A helical protein surface that mixes greasy side chains with lysines, glutamates and glutamines poses an awkward problem: a binder has to cover the hydrophobic parts while leaving the polar groups with partners or access to water. Here that surface belonged to a sequence from Cardinium RelA, a bifunctional (p)ppGpp synthase/hydrolase, and the binder was an antibody Fv.

Target sequence: MCYQYRDIRVVQVKLADRLHNMRTLSARKPADQQRIAKETLTFYIPWGKSHKAPPQWLAEMQRICEGIIVKQL

Starting design: VH: QVQLVQSGAEVKKPGSSVKVSCKTSGGTDDNYIINWVRQAPGQGPEWMGRVITTFGFTNYAQKFQGRITITADKSTSTAYMELSSLTSEDTAIYYCARLEIEIGRIALAYWGQGTLVTVSS VL: QSVLTQPPSASGTPGQRVTISCSGSSSNSRRTLVNWYQHLPGTAPKLLMSSNNRRPSGVPARFSGSKSGTSASLAISGLRSEDEADYYCASFYSIFTPVVFGGGTKLTVL

Here is the predicted structure of the unmutated complex.
Amino acid sequence: MCYQYRDIRVVQVKLADRLHNMRTLSARKPADQQRIAKETLTFYIPWGKSHKAPPQWLAEMQRICEGIIVKQL
Amino acid sequence: QVQLVQSGAEVKKPGSSVKVSCKTSGGTDDNYIINWVRQAPGQGPEWMGRVITTFGFTNYAQKFQGRITITADKSTSTAYMELSSLTSEDTAIYYCARLEIEIGRIALAYWGQGTLVTVSS
Amino acid sequence: QSVLTQPPSASGTPGQRVTISCSGSSSNSRRTLVNWYQHLPGTAPKLLMSSNNRRPSGVPARFSGSKSGTSASLAISGLRSEDEADYYCASFYSIFTPVVFGGGTKLTVL
């Protein structure tokens, strides 16, 4: 499917839903945390940046992912 | 298993550009991250930049900003690093490396064999 | 760009324990992750240690890592002649920020 600029509403809804679910990500199984963090870092954040998503949403997503990656040490 | 194969050595004149390729094979991830690192004779490694293959998103080291371009072609699983306005100080071995992300692990786990670029007058 | 400080050389005899330090400037945060690479000239660098102290599959147990504040250390116990190589530390805060490398340590096995 196409991720064009006219799909900004879809991008923003998907990113908002993702961010909402990520705020409770630490309660998920470690395997789910890894899958979600990796997907967020390699797809959703770049997708949001390419489609001008709110920078504060992307920054919060990044903080959560990096906290998960470091926390498991 | 992931393997990275780089293009061959190059000899360049000052003021010219070089474009090094890095083909990835193996692995199951649709989206991955290729970093570029160089090492000049007698010096430690120097990070140059990265591309996240999703939408070709890049970050560059400030030192190279303005003369480096890193791209990715997902259809060929190949990343490219182009460095322009070469000087003798750019003589180095250029490596591509793939970042792996796991809980408790983030590291450049897979490296290409290196590409020697020699800049001489 | 920030630089990690390593001793330029280290040495030991077979069977000894050797440590290689890696210290950051004030620009490294306490939350960075330190990785270690073993590099034999003419070959690709090899990931030796990740996330301060996690040993990748295939790396002998005699290699270990630690980090305290902005200082990290790689230890090699039971030193062997095949351990003669260059060793680099690298720090990692985020996949969206620069990777910072140390200047390297040439390890000689006497």

All structures and binding changes here were computed, and none was checked by experiment. Binder residues are marked HC (heavy chain) or LC (light chain), target residues go unprefixed, and numbering runs sequentially along each chain. Each candidate was built on, and compared with, the best design so far: the incumbent.

The first candidate changed I to N at LC position 95, in CDR-L3, where isoleucine rested against the target's L41. Predicted binding strength shrank. The asparagine could not be placed reliably, but a polar amide was probably a poor partner for leucine.

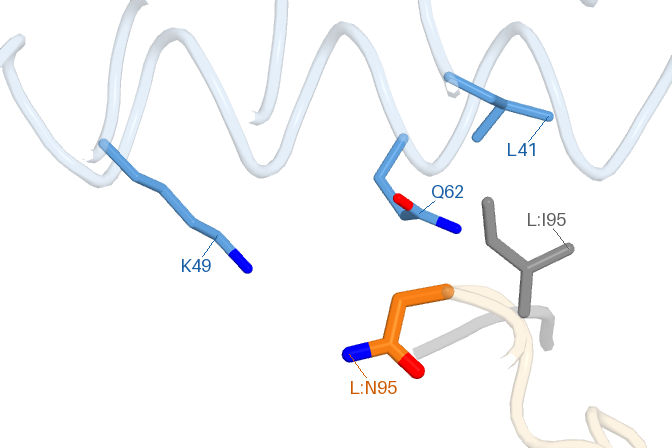
I to N at LC position 95 near L41, K49 and Q62, with the old side chain gray, the new one orange and target residues blue. Here and below, any dashes link polar atoms that lie close in one sampled model; some don't hold up in repeat predictions, and the text doesn't count them.

Next door, S to T at LC position 94 replaced a serine hydrogen-bonded to Q62 and E66. The modeled binder became neither tighter nor weaker. Threonine lay against E66 without those bonds, so packing may have made up for them.

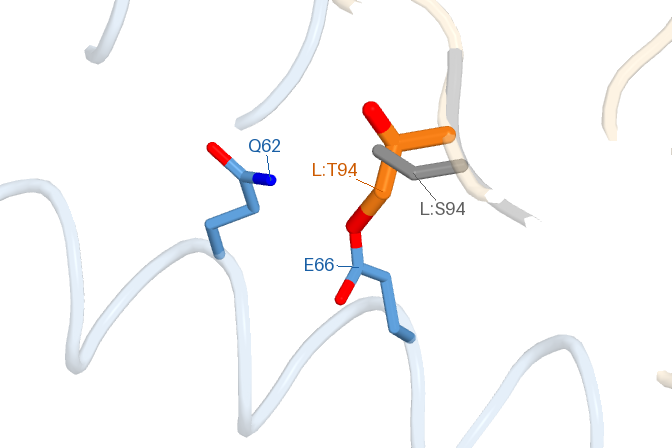
S to T at LC position 94, with Q62 and E66.

In CDR-H3, E to D at HC position 100 shortened a side chain that only grazed K38. The model suggested essentially unchanged binding. Aspartate made no lasting contact and LC L33 left L73, implying that neither original contact mattered much.

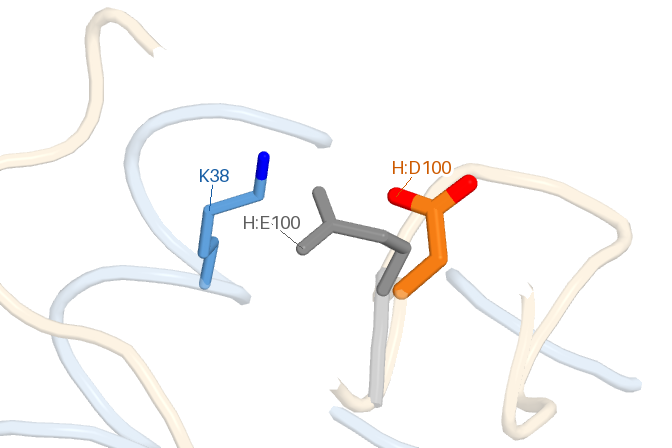
E to D at HC position 100, with K38.

I to W at HC position 103 enlarged a residue that touched Q34, I68 and Q72 and hydrogen-bonded to Q34 through its backbone. Predicted binding strength persisted. Tryptophan met P30, Q34 and Q72 but lacked the hydrogen bond, plausibly an even trade.

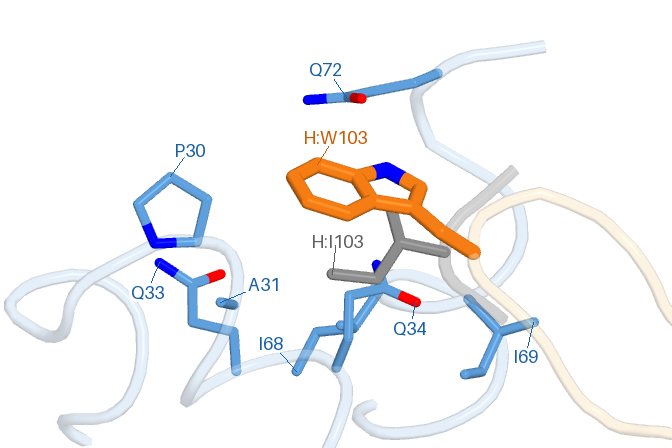
I to W at HC position 103, with P30, Q34, I68 and Q72.

In CDR-L2, R to L at LC position 54 removed an arginine that brushed Q72 and L73. The binder was predicted to hold about as well as before. Leucine found no stable partner, suggesting that this edge of the interface contributed little.

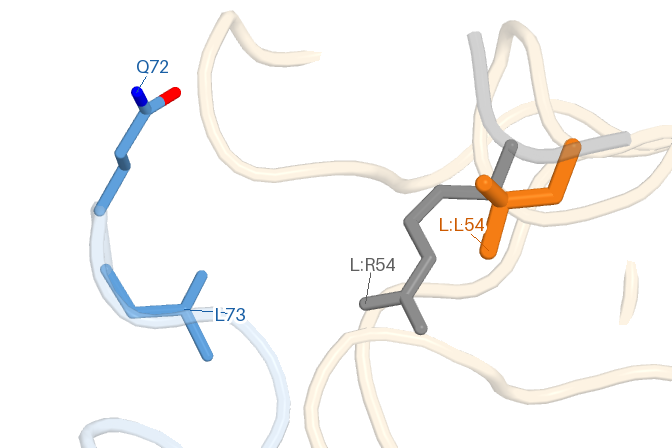
R to L at LC position 54, with Q72 and L73.

F to I at LC position 96 replaced a CDR-L3 ring seated against L41, I45 and Q62. The modeled complex indicated far looser binding. No trustworthy pose emerged to show why, though hydrophobicity apparently could not substitute for the ring's shape and reach.

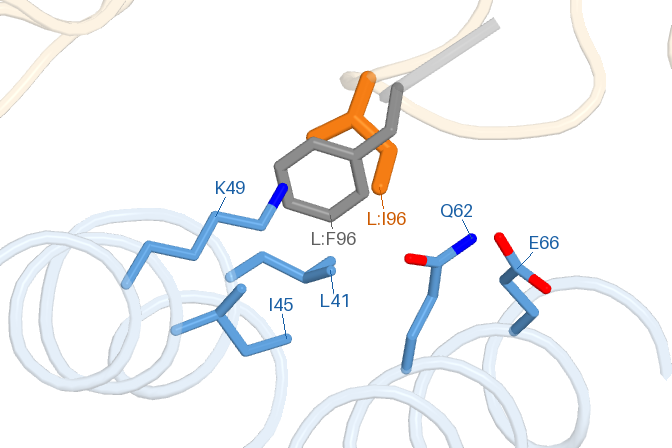
F to I at LC position 96, with L41, I45 and Q62.

I to Y at HC position 106 altered a CDR-H3 residue with no consistent target contact. Predicted binding strength grew, and this candidate became the incumbent. Tyrosine settled against I69, while HC I101 shifted from I69 to K38, HC E102 formed a salt bridge with K38, and HC I103 left I68. The gain may have owed as much to this rearrangement of the loop as to the ring.

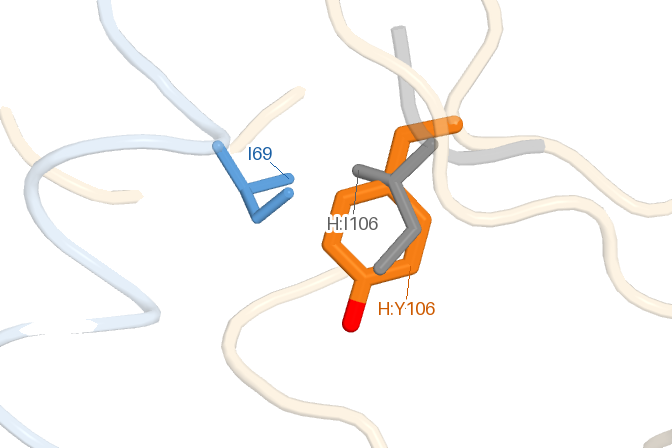
I to Y at HC position 106, with I69.

On that background came F to I at LC position 96 again, where the ring now touched I45, K49 and Q62. The binder became far weaker in the prediction. Its pose was again uncertain, but the need for phenylalanine seemed to have survived the CDR-H3 edit.

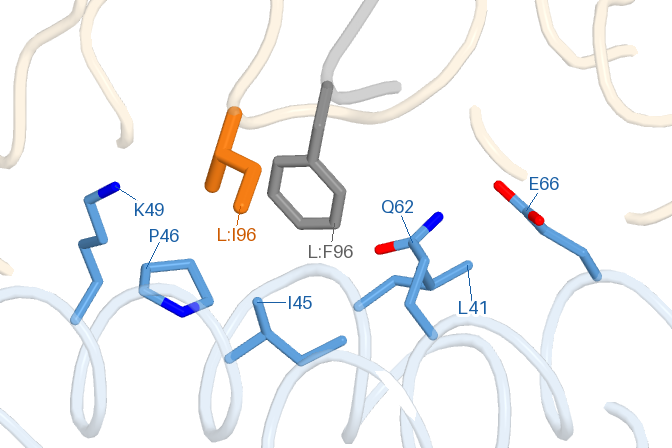
F to I at LC position 96, with I45, K49 and Q62.

In CDR-H2, F to D at HC position 57 replaced a ring lying against P46 and K49. The model indicated tighter binding, and the edit was kept. Aspartate still touched P46 and formed a salt bridge with K49. A carboxylate probably suited that lysine better, especially with the positive HC R50 now close to it.

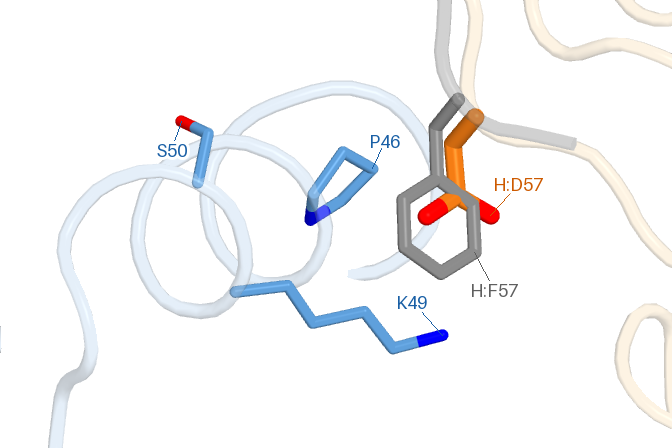
F to D at HC position 57, with P46, K49 and S50.

F to R at LC position 96 put a charge where the incumbent's ring contacted L41, I45 and Q62. Computed binding strength fell. Arginine packed against and hydrogen-bonded to Q62, but gave up both hydrophobic partners and approached K49. Lost packing and charge repulsion likely outweighed the new bond.

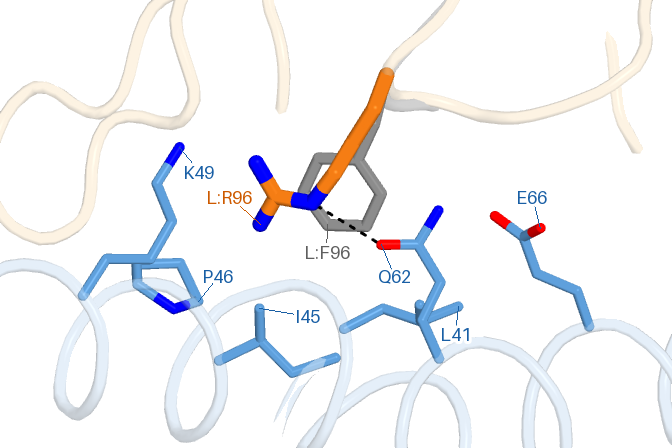
F to R at LC position 96, with L41, I45, K49 and Q62.

F to A at HC position 55 removed a CDR-H2 ring that touched F43, P46 and W47. The design became a tighter predicted binder and the new incumbent. Alanine only skimmed P46 and S50, but HC T54 now reached P46 and W47, HC I103 regained a backbone hydrogen bond to Q34, and HC R50 no longer crowded K49. Despite its contacts, the ring may have kept its neighbors from seating well.

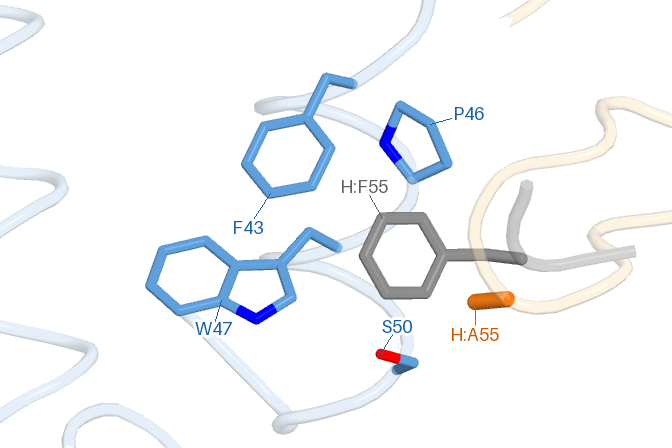
F to A at HC position 55, with F43, P46, W47 and S50.

T to S at HC position 54 trimmed a residue that hydrogen-bonded to the backbone of T42 and leaned on F43, P46 and W47. The model suggested no real change in binding. Serine kept the hydrogen bond and the F43 contact while HC A55 covered P46, so the methyl group appeared dispensable.

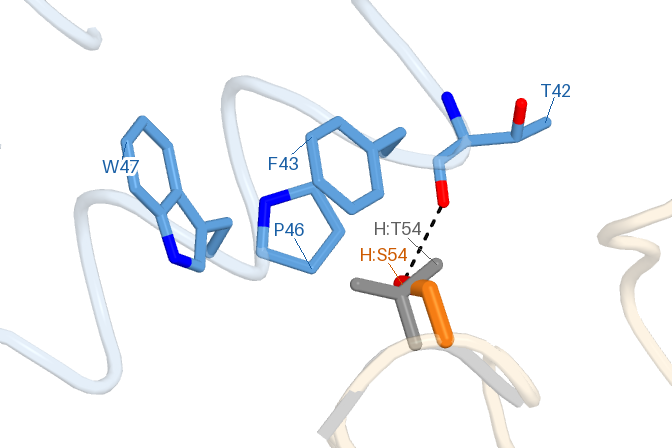
T to S at HC position 54, with T42, F43, P46 and W47.

T to Y at HC position 54 swapped the same threonine, with the same partners, for an aromatic residue. Predicted binding strength shrank. Tyrosine touched F43 but lost the bond to T42, and HC I52 left P46. HC N31 picked up a bond to the T42 backbone, yet the ring was probably too bulky for a close fit.

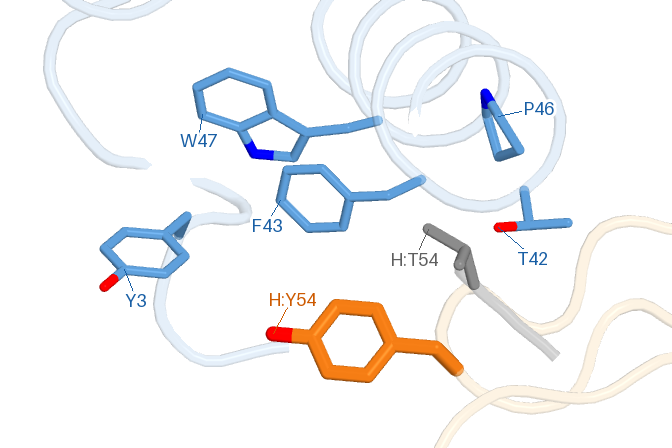
T to Y at HC position 54, with Y3, T42, F43, P46 and W47.

Y to S at HC position 106 removed the tyrosine, by now resting on I69 and V70. The modeled binder was neither tighter nor weaker, so tyrosine stayed. Serine scarcely reached I69, but HC I101 and HC I103 gained contacts with Q34. The loop seemed able to compensate for the missing ring.

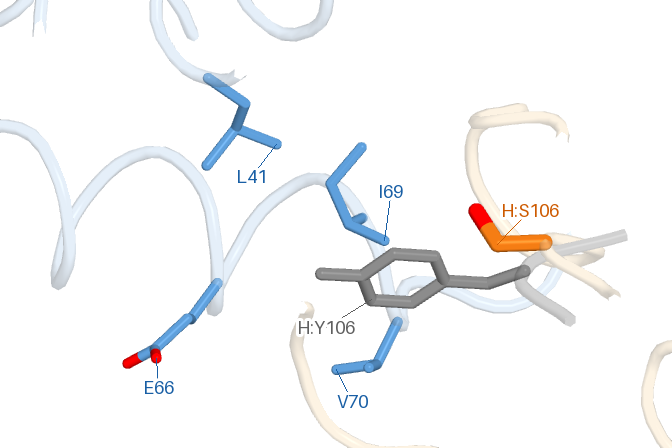
Y to S at HC position 106, with I69 and V70.

In CDR-L3, T to G at LC position 97 deleted a side chain with no regular target partner. The model pointed to tighter binding, and the edit was carried forward. Glycine made no steady contact either, but LC I95 gained Q62 and HC I103 packed against Q34, while light-chain contacts with L73 were lost. Extra backbone freedom may have helped, though the contacts gave no clear explanation.

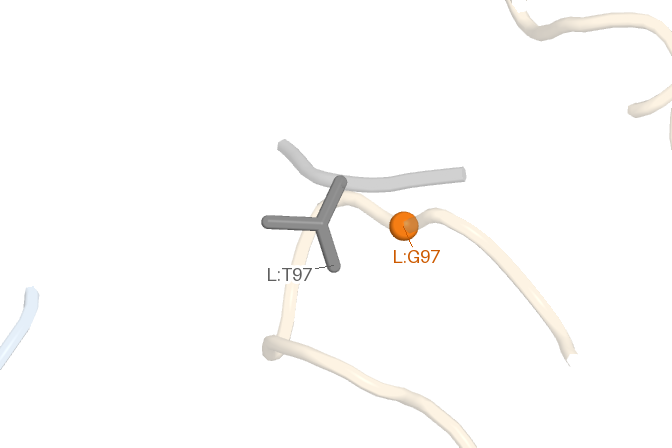
T to G at LC position 97, with no target residue near enough to draw.

In CDR-H1, I to S at HC position 33 replaced an isoleucine sitting against T42. Predicted binding strength dropped sharply. Serine did not hold on to the target, and HC T54 lost its bond to T42 along with its packing against F43 and P46, although HC N31 gained a bond to T42. Isoleucine had probably braced the neighboring CDR-H2 contacts.

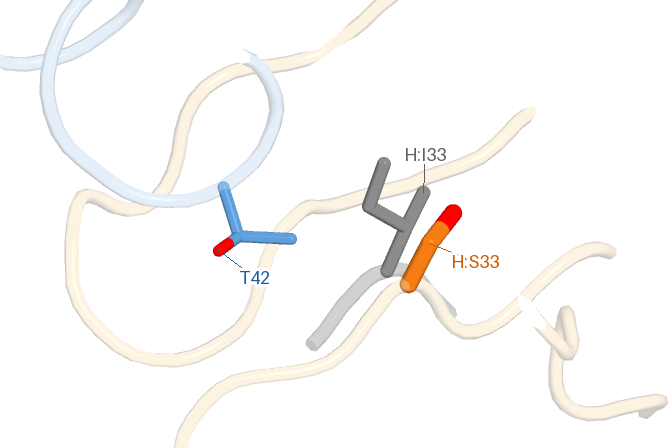
I to S at HC position 33, with T42.

The best design overall combined I to Y at HC position 106, F to D at HC position 57, F to A at HC position 55 and T to G at LC position 97. It was predicted to bind far better than the start, with a confidently modeled interface.

Final design: VH: QVQLVQSGAEVKKPGSSVKVSCKTSGGTDDNYIINWVRQAPGQGPEWMGRVITTAGDTNYAQKFQGRITITADKSTSTAYMELSSLTSEDTAIYYCARLEIEIGRYALAYWGQGTLVTVSS VL: QSVLTQPPSASGTPGQRVTISCSGSSSNSRRTLVNWYQHLPGTAPKLLMSSNNRRPSGVPARFSGSKSGTSASLAISGLRSEDEADYYCASFYSIFGPVVFGGGTKLTVL

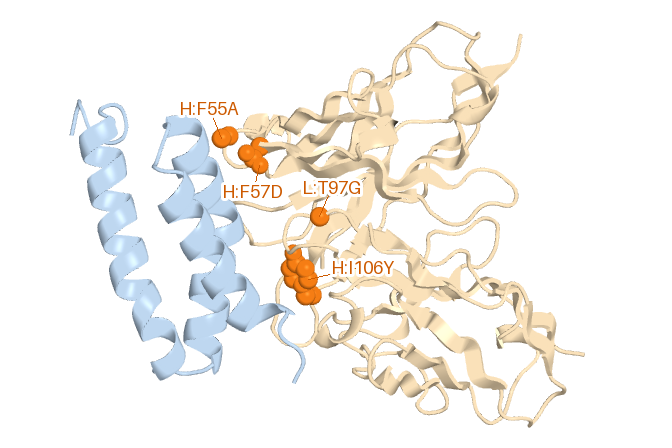
The final complex, with the target pale blue, the binder pale orange and side chains that differ from the start as orange spheres.

For this target, the predictions favored hydrophobic anchors: phenylalanine at LC 96 against L41 and I45, isoleucine at LC 95 against L41, and isoleucine at HC 33 against T42. In CDR-H2 they favored compact residues, with threonine or serine at HC 54 bonding to the T42 backbone, alanine at HC 55, and aspartate at HC 57 pairing with K49. Glycine was preferred at LC 97, and tyrosine beat isoleucine at HC 106, although serine later did about as well there. The things to avoid were polar replacements for the anchors, loss of the LC 96 ring, whether to a branched side chain or a positive charge beside K49, and aromatic bulk at HC 54 or HC 55.